The target is a polymerase beta nucleotidyltransferase domain-containing protein from Thermodesulforhabdus norvegica.

Target sequence: MDKERGLQAAIDILKERGAKRIVLFGSTAKGTHGRHSDIDLACEGIPPAQFFKVLGELLFTTGESIDLVDMREVKGTLRRRIEREGVLLYETK

Starting nanobody, numbered sequentially along the chain: QVQLVESGGGLVQPGRSLRLSCAASGYTLSLYIVAWYRQAPGKQRELVASILIDGETNYADSVKGRFTISRDNGKNTVYLQMNSLKPEDTAVYYCNVVLEDYWGQGTQVTVSS

Backbone model:
Amino acid sequence: MDKERGLQAAIDILKERGAKRIVLFGSTAKGTHGRHSDIDLACEGIPPAQFFKVLGELLFTTGESIDLVDMREVKGTLRRRIEREGVLLYETK
Amino acid sequence: QVQLVESGGGLVQPGRSLRLSCAASGYTLSLYIVAWYRQAPGKQRELVASILIDGETNYADSVKGRFTISRDNGKNTVYLQMNSLKPEDTAVYYCNVVLEDYWGQGTQVTVSS
């Protein structure tokens, strides 16, 4: 099950690159397209200037189809969905 | 064929404890990210706790300090220890292998005097 190991690797990379909070959404959220959908991650703490580079590193290293969103840019219905239904994977103490 | 079976729910008085179990066939749970969710009547399903492949755990704010998620690899089982139960914890509890979107039938927890 390479997708599970890919997700763990993505978490490790995000932590190393400064993420302070990581949430998985989509797979357990309303509107999921099924078990073959992208891995949808929301994070906080990655500098905006590095966001695209970090996403590229996730895709290259894991080989998985990953969407990464910055919680500072998430608003409205999507923000509420992530906050209510997302799976918390990491948060700094 | 994969099956997840939750057990350990029941009716308990406030302040008491319960331990829920999530047993799996067809999965080695230590290779997956596993989460507990709950759904109260008239509410949307909400995350309670998660355990990662490396054993790291995360909790919803409403249960921090009271609930503990754990895994016993020898029994291929994930647990949710629920202490200091409150009426607000009343819900059907589900375990889920997060990326596979597999759900069991759930186990009812009712906290009432």

Every structure and every verdict on binding here comes from prediction, and none from measurement.

What happens when the binder's Ile53, in CDR2, is mutated to Val? The design underperforms the starting nanobody in silico. Ile53 rests against Glu4 and Gln8 on a target helix, and its backbone hydrogen-bonds to Gln8. Valine, one carbon shorter, only grazes Gln8, which suggests that isoleucine's reach helps seat this loop.

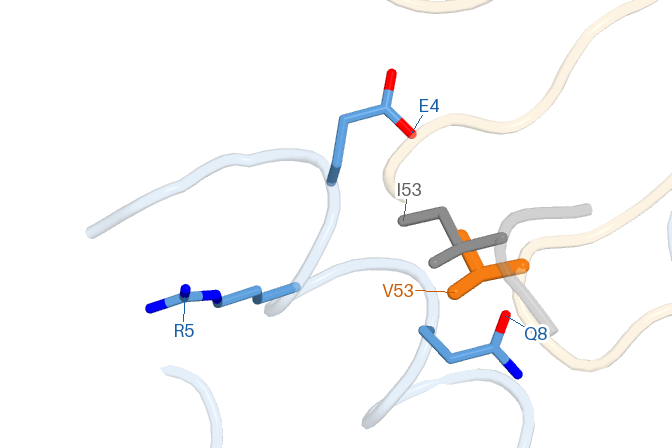
Ile53 to Val near the target's Glu4, Arg5 and Gln8, with the old side chain gray, the new one orange and target residues blue. These views use one predicted model apiece and draw its polar contacts as dashes; a bond that most other predictions lack is treated as absent in the text.

How does the binder fare with Asn58 to Glu in CDR2 and Leu99 to Glu in CDR3? In silico, it underperforms the running best by a wide margin. Asn58 lies against the target's Leu88 and Leu89 and hydrogen-bonds to the Leu89 backbone, while Leu99 meets Lys3, Glu4, Leu7 and Leu24. The mutant has no reliable predicted placement. Charge beside leucines is plausibly costly, but either mutation could be responsible.

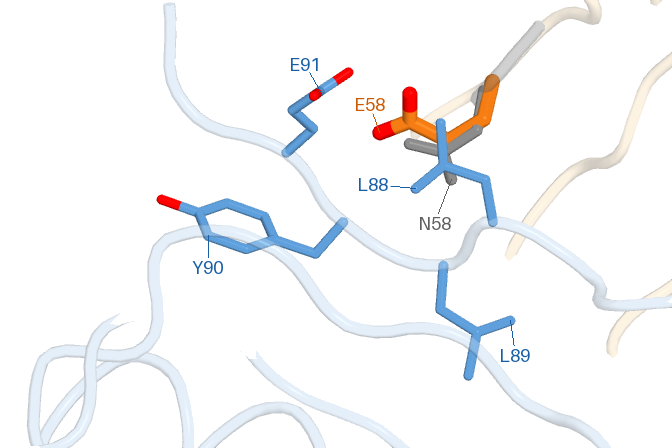
Asn58 to Glu, with the target's Leu88, Leu89, Tyr90 and Glu91.

And if the only mutation is Leu99 to His? This design also underperforms heavily in silico. The binder's leucine bridges Leu7 on the target's helix and Leu24 on a strand, and without it the complex cannot be modelled with confidence. A flat, polar ring is probably a poor substitute between those greasy side chains.

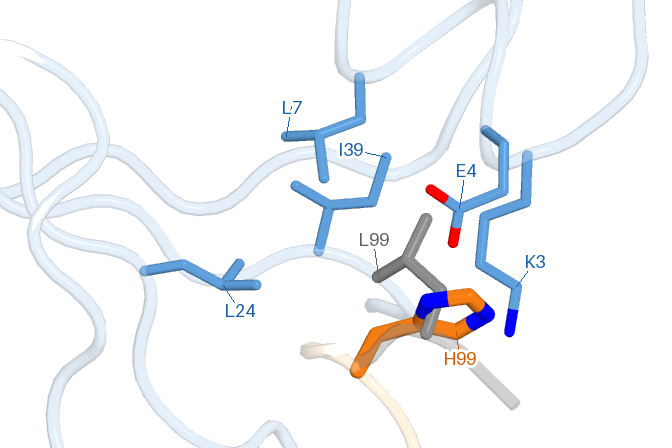
Leu99 to His among the target's Lys3, Glu4, Leu7, Leu24 and Ile39.

What about its CDR3 neighbour, with Glu100 to Tyr? The result underperforms the running best in silico. The binder's Glu100 sits near the target's Glu4, so removing one of the like charges might seem helpful. Yet the tyrosine design finds no dependable binding arrangement, and the contacts do not explain why.

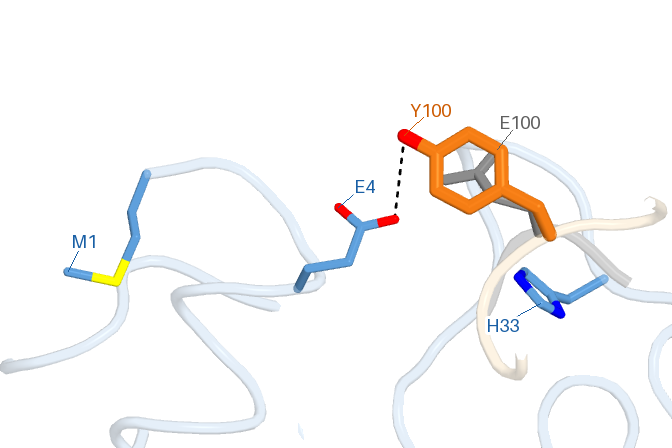
Glu100 to Tyr beside the target's Met1, Glu4 and His33.

Where does Leu99 to Pro leave the binder? It underperforms badly in silico, and its position on the target becomes uncertain. Proline is nonpolar, but its side chain curls back onto the backbone. It likely cannot reach the target's Leu7 and Leu24 as leucine does, and it may also bend CDR3.

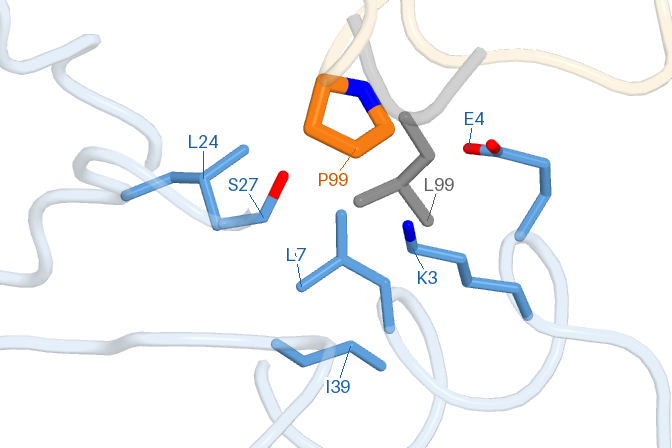
Leu99 to Pro, shown with target residues including Lys3, Glu4, Leu7 and Leu24.

What does Ile33 to Tyr do in the binder's CDR1? In silico, the design underperforms severely. Ile33 leans on the target's Leu7 and makes a backbone hydrogen bond to Glu4, whereas the mutant yields no trustworthy complex. Tyrosine's hydroxyl may lack a partner in this nonpolar spot, or the present neighbours may leave too little room for it.

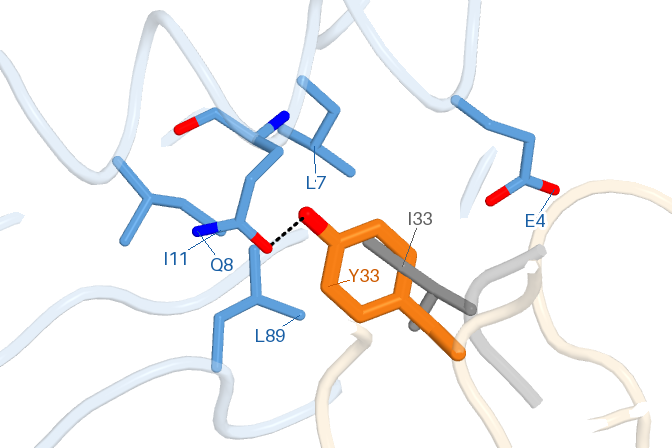
Ile33 to Tyr facing the target's Glu4, Leu7, Gln8, Ile11 and Leu89.

Suppose we pair Tyr32 to Met in CDR1 with Asn58 to Ile in CDR2? That combination greatly underperforms the running best in silico, with no settled placement on the target. The binder gives up both the ring that covers the target's Met1 and Glu4 and the amide that bonds to the Leu89 backbone. Branched isoleucine might fit awkwardly against that strand, but the two effects cannot be separated.

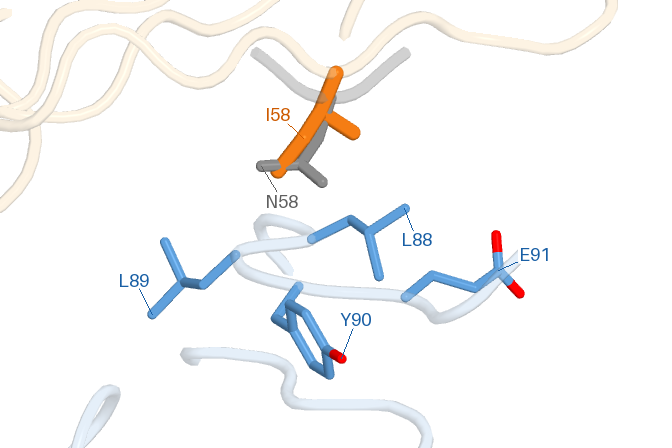
Asn58 to Ile along the target's Leu88, Leu89, Tyr90 and Glu91.

How does Ser50 to Asn, in CDR2, turn out? It underperforms in silico. Both residues hydrogen-bond to the backbone of the target's Leu88, and the backbone of the binder's Leu99 even gains a bond to the target's His33. The contacts therefore do not account for the decline, though serine's small size may suit this close approach to the strand.

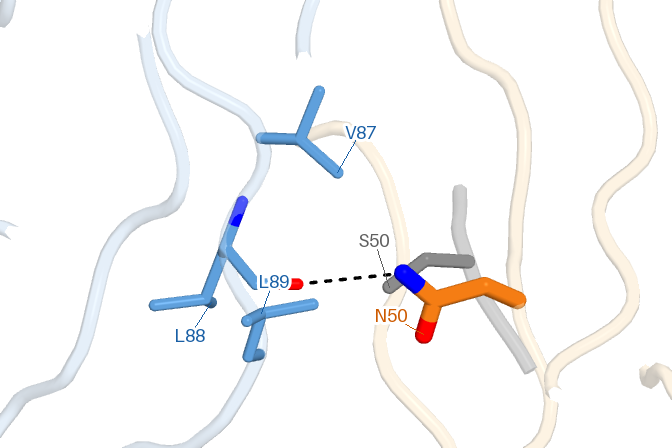
Ser50 to Asn next to the target's Val87, Leu88 and Leu89.

What follows from Leu99 to Tyr in CDR3? The design underperforms by a large margin in silico and cannot be placed reliably. Tyrosine offers plenty of surface, but it is long, rigid and polar at the tip. Since histidine and proline also fare poorly, the site by the target's Leu7 and Leu24 seems to favor leucine's shape as well as its hydrophobicity.

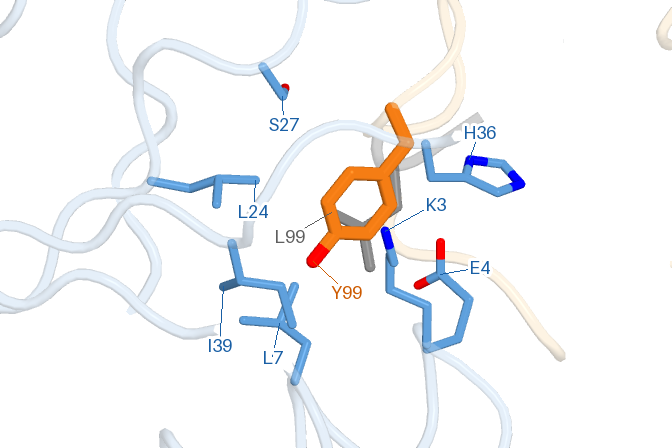
Leu99 to Tyr amid target residues including Lys3, Glu4, Leu7, Leu24 and His36.

Now, what does Leu52 to Val do in CDR2? This design outperforms the starting nanobody in silico and becomes the running best. The binder's Leu52 contacts the target's Ile11 and Leu89, while valine keeps only Leu89. Losing a contact does not explain an improvement, but a more compact side chain may let the surrounding residues settle more comfortably.

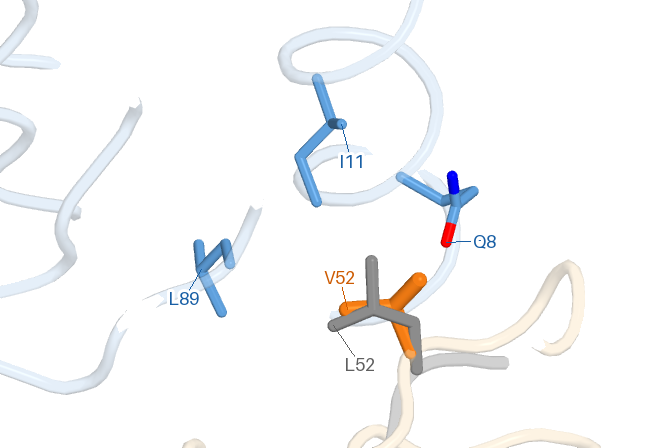
Leu52 to Val, with the target's Gln8, Ile11 and Leu89.

With Val52 in place, what comes of Val98 to Arg in CDR3? It sharply underperforms the running best in silico. The binder's Val98 makes a nonpolar contact with Val87 on the target's strand, and the arginine design has no credible docked structure. A long, charged side chain is presumably hard to accommodate where a small hydrocarbon sits.

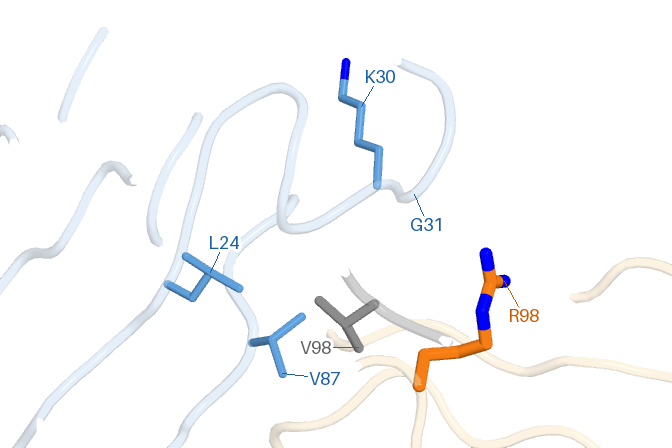
Val98 to Arg near the target's Leu24, Lys30, Gly31 and Val87.

What if CDR1 takes Ile33 to Phe? The design outperforms the running best in silico, and the mutation is carried forward. In the Val52 design, Ile33 touches the target's Leu7 and Leu89. Phenylalanine keeps these and the backbone bond to Glu4, and extends its packing to Glu4, Gln8 and Ile11. The binder's Asp101 also comes to rest on the target's Gly31.

The ring appears to fill the space between helix and strand. Why does tyrosine behave so differently? Its hydroxyl is one candidate, but it was tried beside Leu52, and Val52 may have made room for a ring.

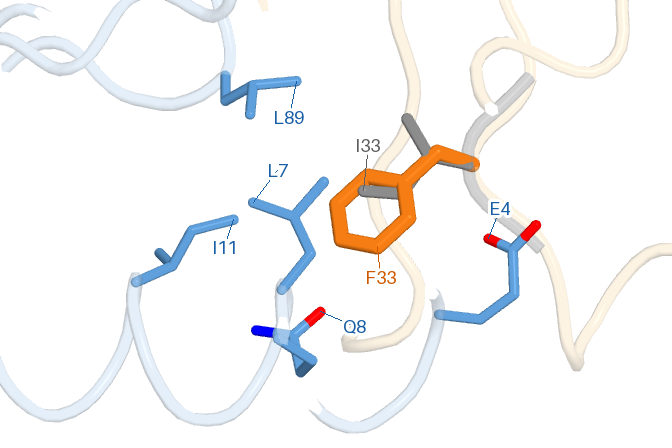
Ile33 to Phe facing the target's Glu4, Leu7, Gln8, Ile11 and Leu89.

How do Asn58 to Val in CDR2 and Val98 to Tyr in CDR3 fare together? In silico they underperform drastically, leaving the binding mode unresolved. In the running best, Asn58 hydrogen-bonds to the backbone of the target's Leu89 and Tyr90, and Val98 meets Val87. Valine cannot make those side-chain bonds, and tyrosine may be too bulky beside Val87, but neither mutation can be singled out.

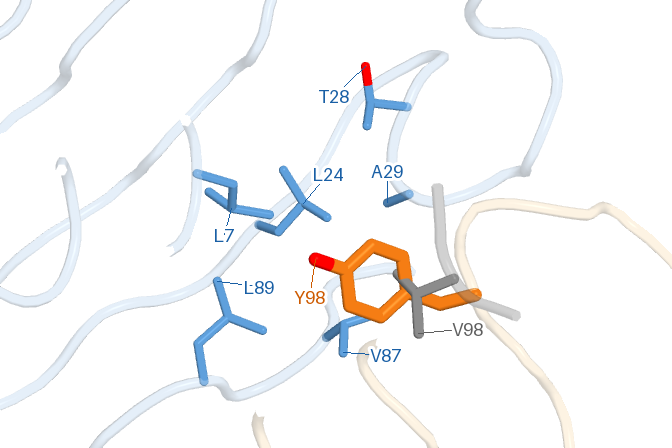
Val98 to Tyr, shown with target residues including Leu7, Leu24, Val87 and Leu89.

And Asn58 to Ala, on its own? This design outperforms the running best in silico and replaces it. Alanine stays against the target's Leu88 and Leu89 but gives up the hydrogen bonds to the strand, and the binder's Phe33 loses its backbone bond to Glu4. Those bonds are evidently dispensable in the model. A methyl group may simply fit the strand better, which is consistent with the poor showing of Glu, Ile and Val here, though each came with a second mutation.

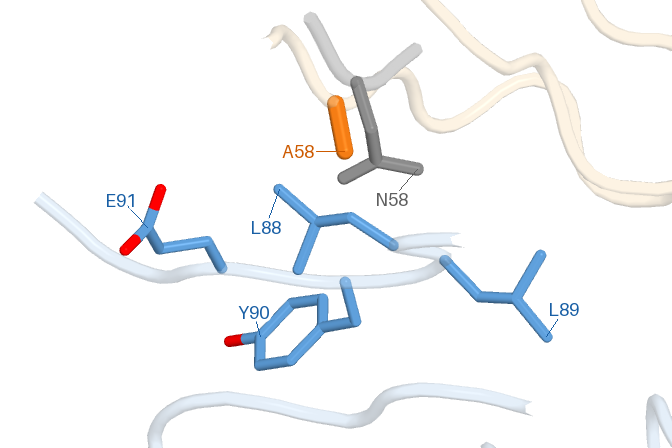
Asn58 to Ala along the target's Leu88, Leu89, Tyr90 and Glu91.

What happens when CDR1 receives both Leu31 to Asn and Tyr32 to Lys? The pair outperforms the running best in silico, and both mutations are kept. The contacts hardly change: before and after, the binder's residue 31 just brushes the target's Glu4 and residue 32 lies against it. Lysine's positive charge could complement that glutamate, and asparagine may suit the interface edge. No salt bridge appears, however, and neither mutation can take the credit alone.

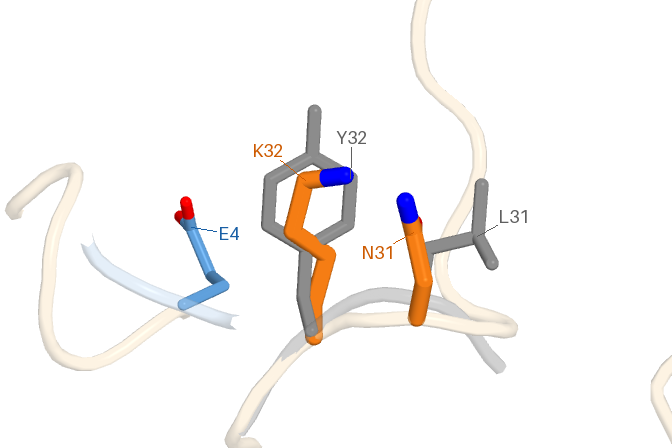
Leu31 to Asn and Tyr32 to Lys beside the target's Glu4.

What is the effect of Glu56 to Leu in CDR2? The design performs about level with the running best in silico and is not adopted. Glu56 forms a salt bridge with the target's Lys15 and rests on Tyr90, while leucine only skims Ile11, Lys15 and Tyr90. Elsewhere, the binder's Asp54 gains a hydrogen bond to the target's Gln8, and Asp101 reaches the target's Lys30. These gains may offset the loss, or the salt bridge may contribute little.

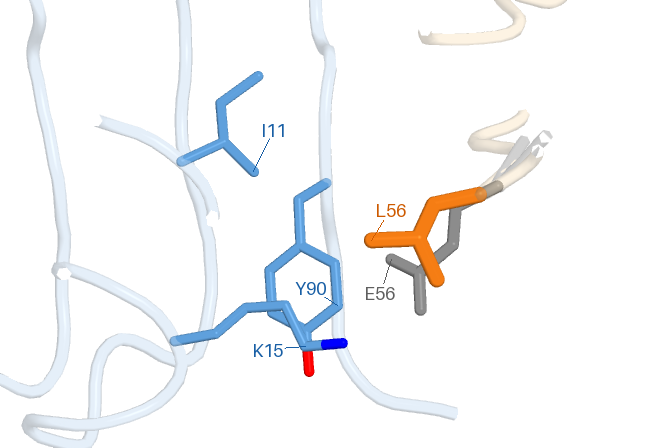
Leu in place of Glu56, with the target's Ile11, Lys15 and Tyr90.

What if the charge is reversed, with Glu56 to Arg? In silico, this one underperforms the running best. Arginine forms a salt bridge with the target's Asp12, and the binder's Asp54 again bonds to Gln8. But the Tyr90 contact goes, and a positive charge now sits near the target's Lys15. Since neutral leucine is tolerated, that repulsion is a likelier cause than the loss of the original salt bridge.

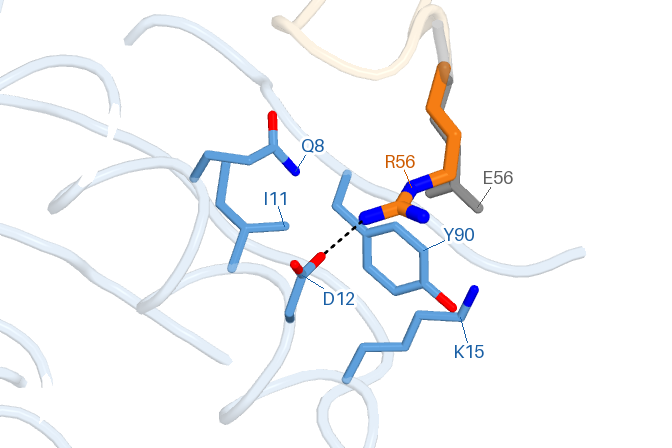
Glu56 to Arg among the target's Gln8, Ile11, Asp12, Lys15 and Tyr90.

How does a design with Ser50 to Val in CDR2 and Tyr102 to Asp in CDR3 compare? It underperforms the running best by a long way in silico. Valine loses serine's hydrogen bond to the target's Leu88 backbone and makes only glancing contact with Val87, Leu88 and Leu89. The binder's Glu56 also leaves Tyr90, although Lys32 gains a salt bridge with Glu4. Losing the small polar serine is the visible suspect. Residue 102 has no lasting target contact in either form, but it could affect the shape of CDR3, so the cause remains open.

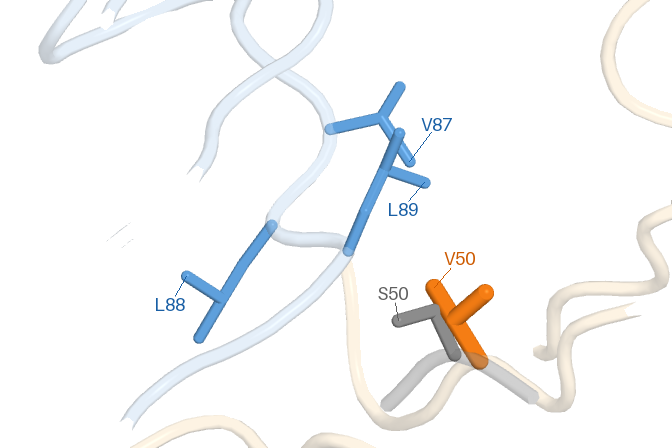
Ser50 to Val next to the target's Val87, Leu88 and Leu89.

The best design overall carries Leu31 to Asn, Tyr32 to Lys, Ile33 to Phe, Leu52 to Val and Asn58 to Ala. It far outperforms the starting nanobody in silico, and its interface is predicted with confidence.

Its sequence: QVQLVESGGGLVQPGRSLRLSCAASGYTLSNKFVAWYRQAPGKQRELVASIVIDGETAYADSVKGRFTISRDNGKNTVYLQMNSLKPEDTAVYYCNVVLEDYWGQGTQVTVSS

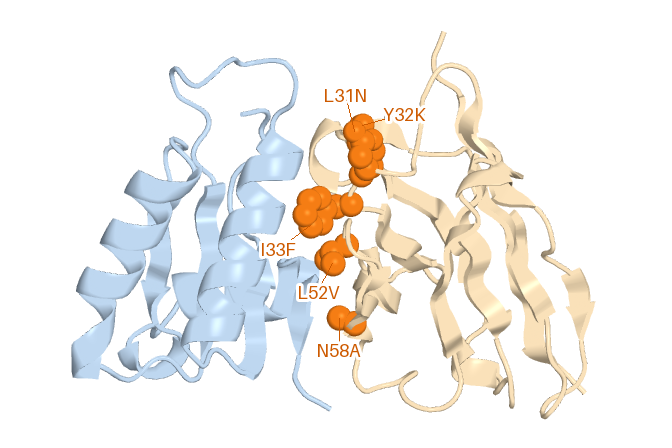
The whole final complex, with the target pale blue, the binder pale orange and the side chains that differ from the start as orange spheres.

So what does this target want from a binder? The predictions favor well-fitted nonpolar side chains across its helix from Lys3 to Lys15 and its strand from Val87 to Glu91. On the binder, that means Phe33 reaching Leu7, Ile11 and Leu89, with compact Val52 also on Leu89. It also means Ile53 along Glu4 and Gln8, Val98 on Val87, and Leu99 against Leu7. Close to the strand, small residues are favored: Ala58 for packing and Ser50 for its hydrogen bond to Leu88.

Polar residues line the edges. Asn31 and Lys32 are favored as a pair near the target's Glu4, and position 56 accepts Glu or Leu near Lys15. The binder's framework holds Leu47 against Val87 and Leu88, Gln44 to Arg84 and Lys64 to Glu91, though none of these was varied.

The predictions argue against replacing the binder's Leu99, shortening Ile53 or enlarging Ser50, and against Arg at 56 or 98 and Tyr at 100. Tyr at 33 is also disfavored, at least beside Leu52. Throughout, the fit of a side chain appears to matter more than an extra hydrogen bond or salt bridge.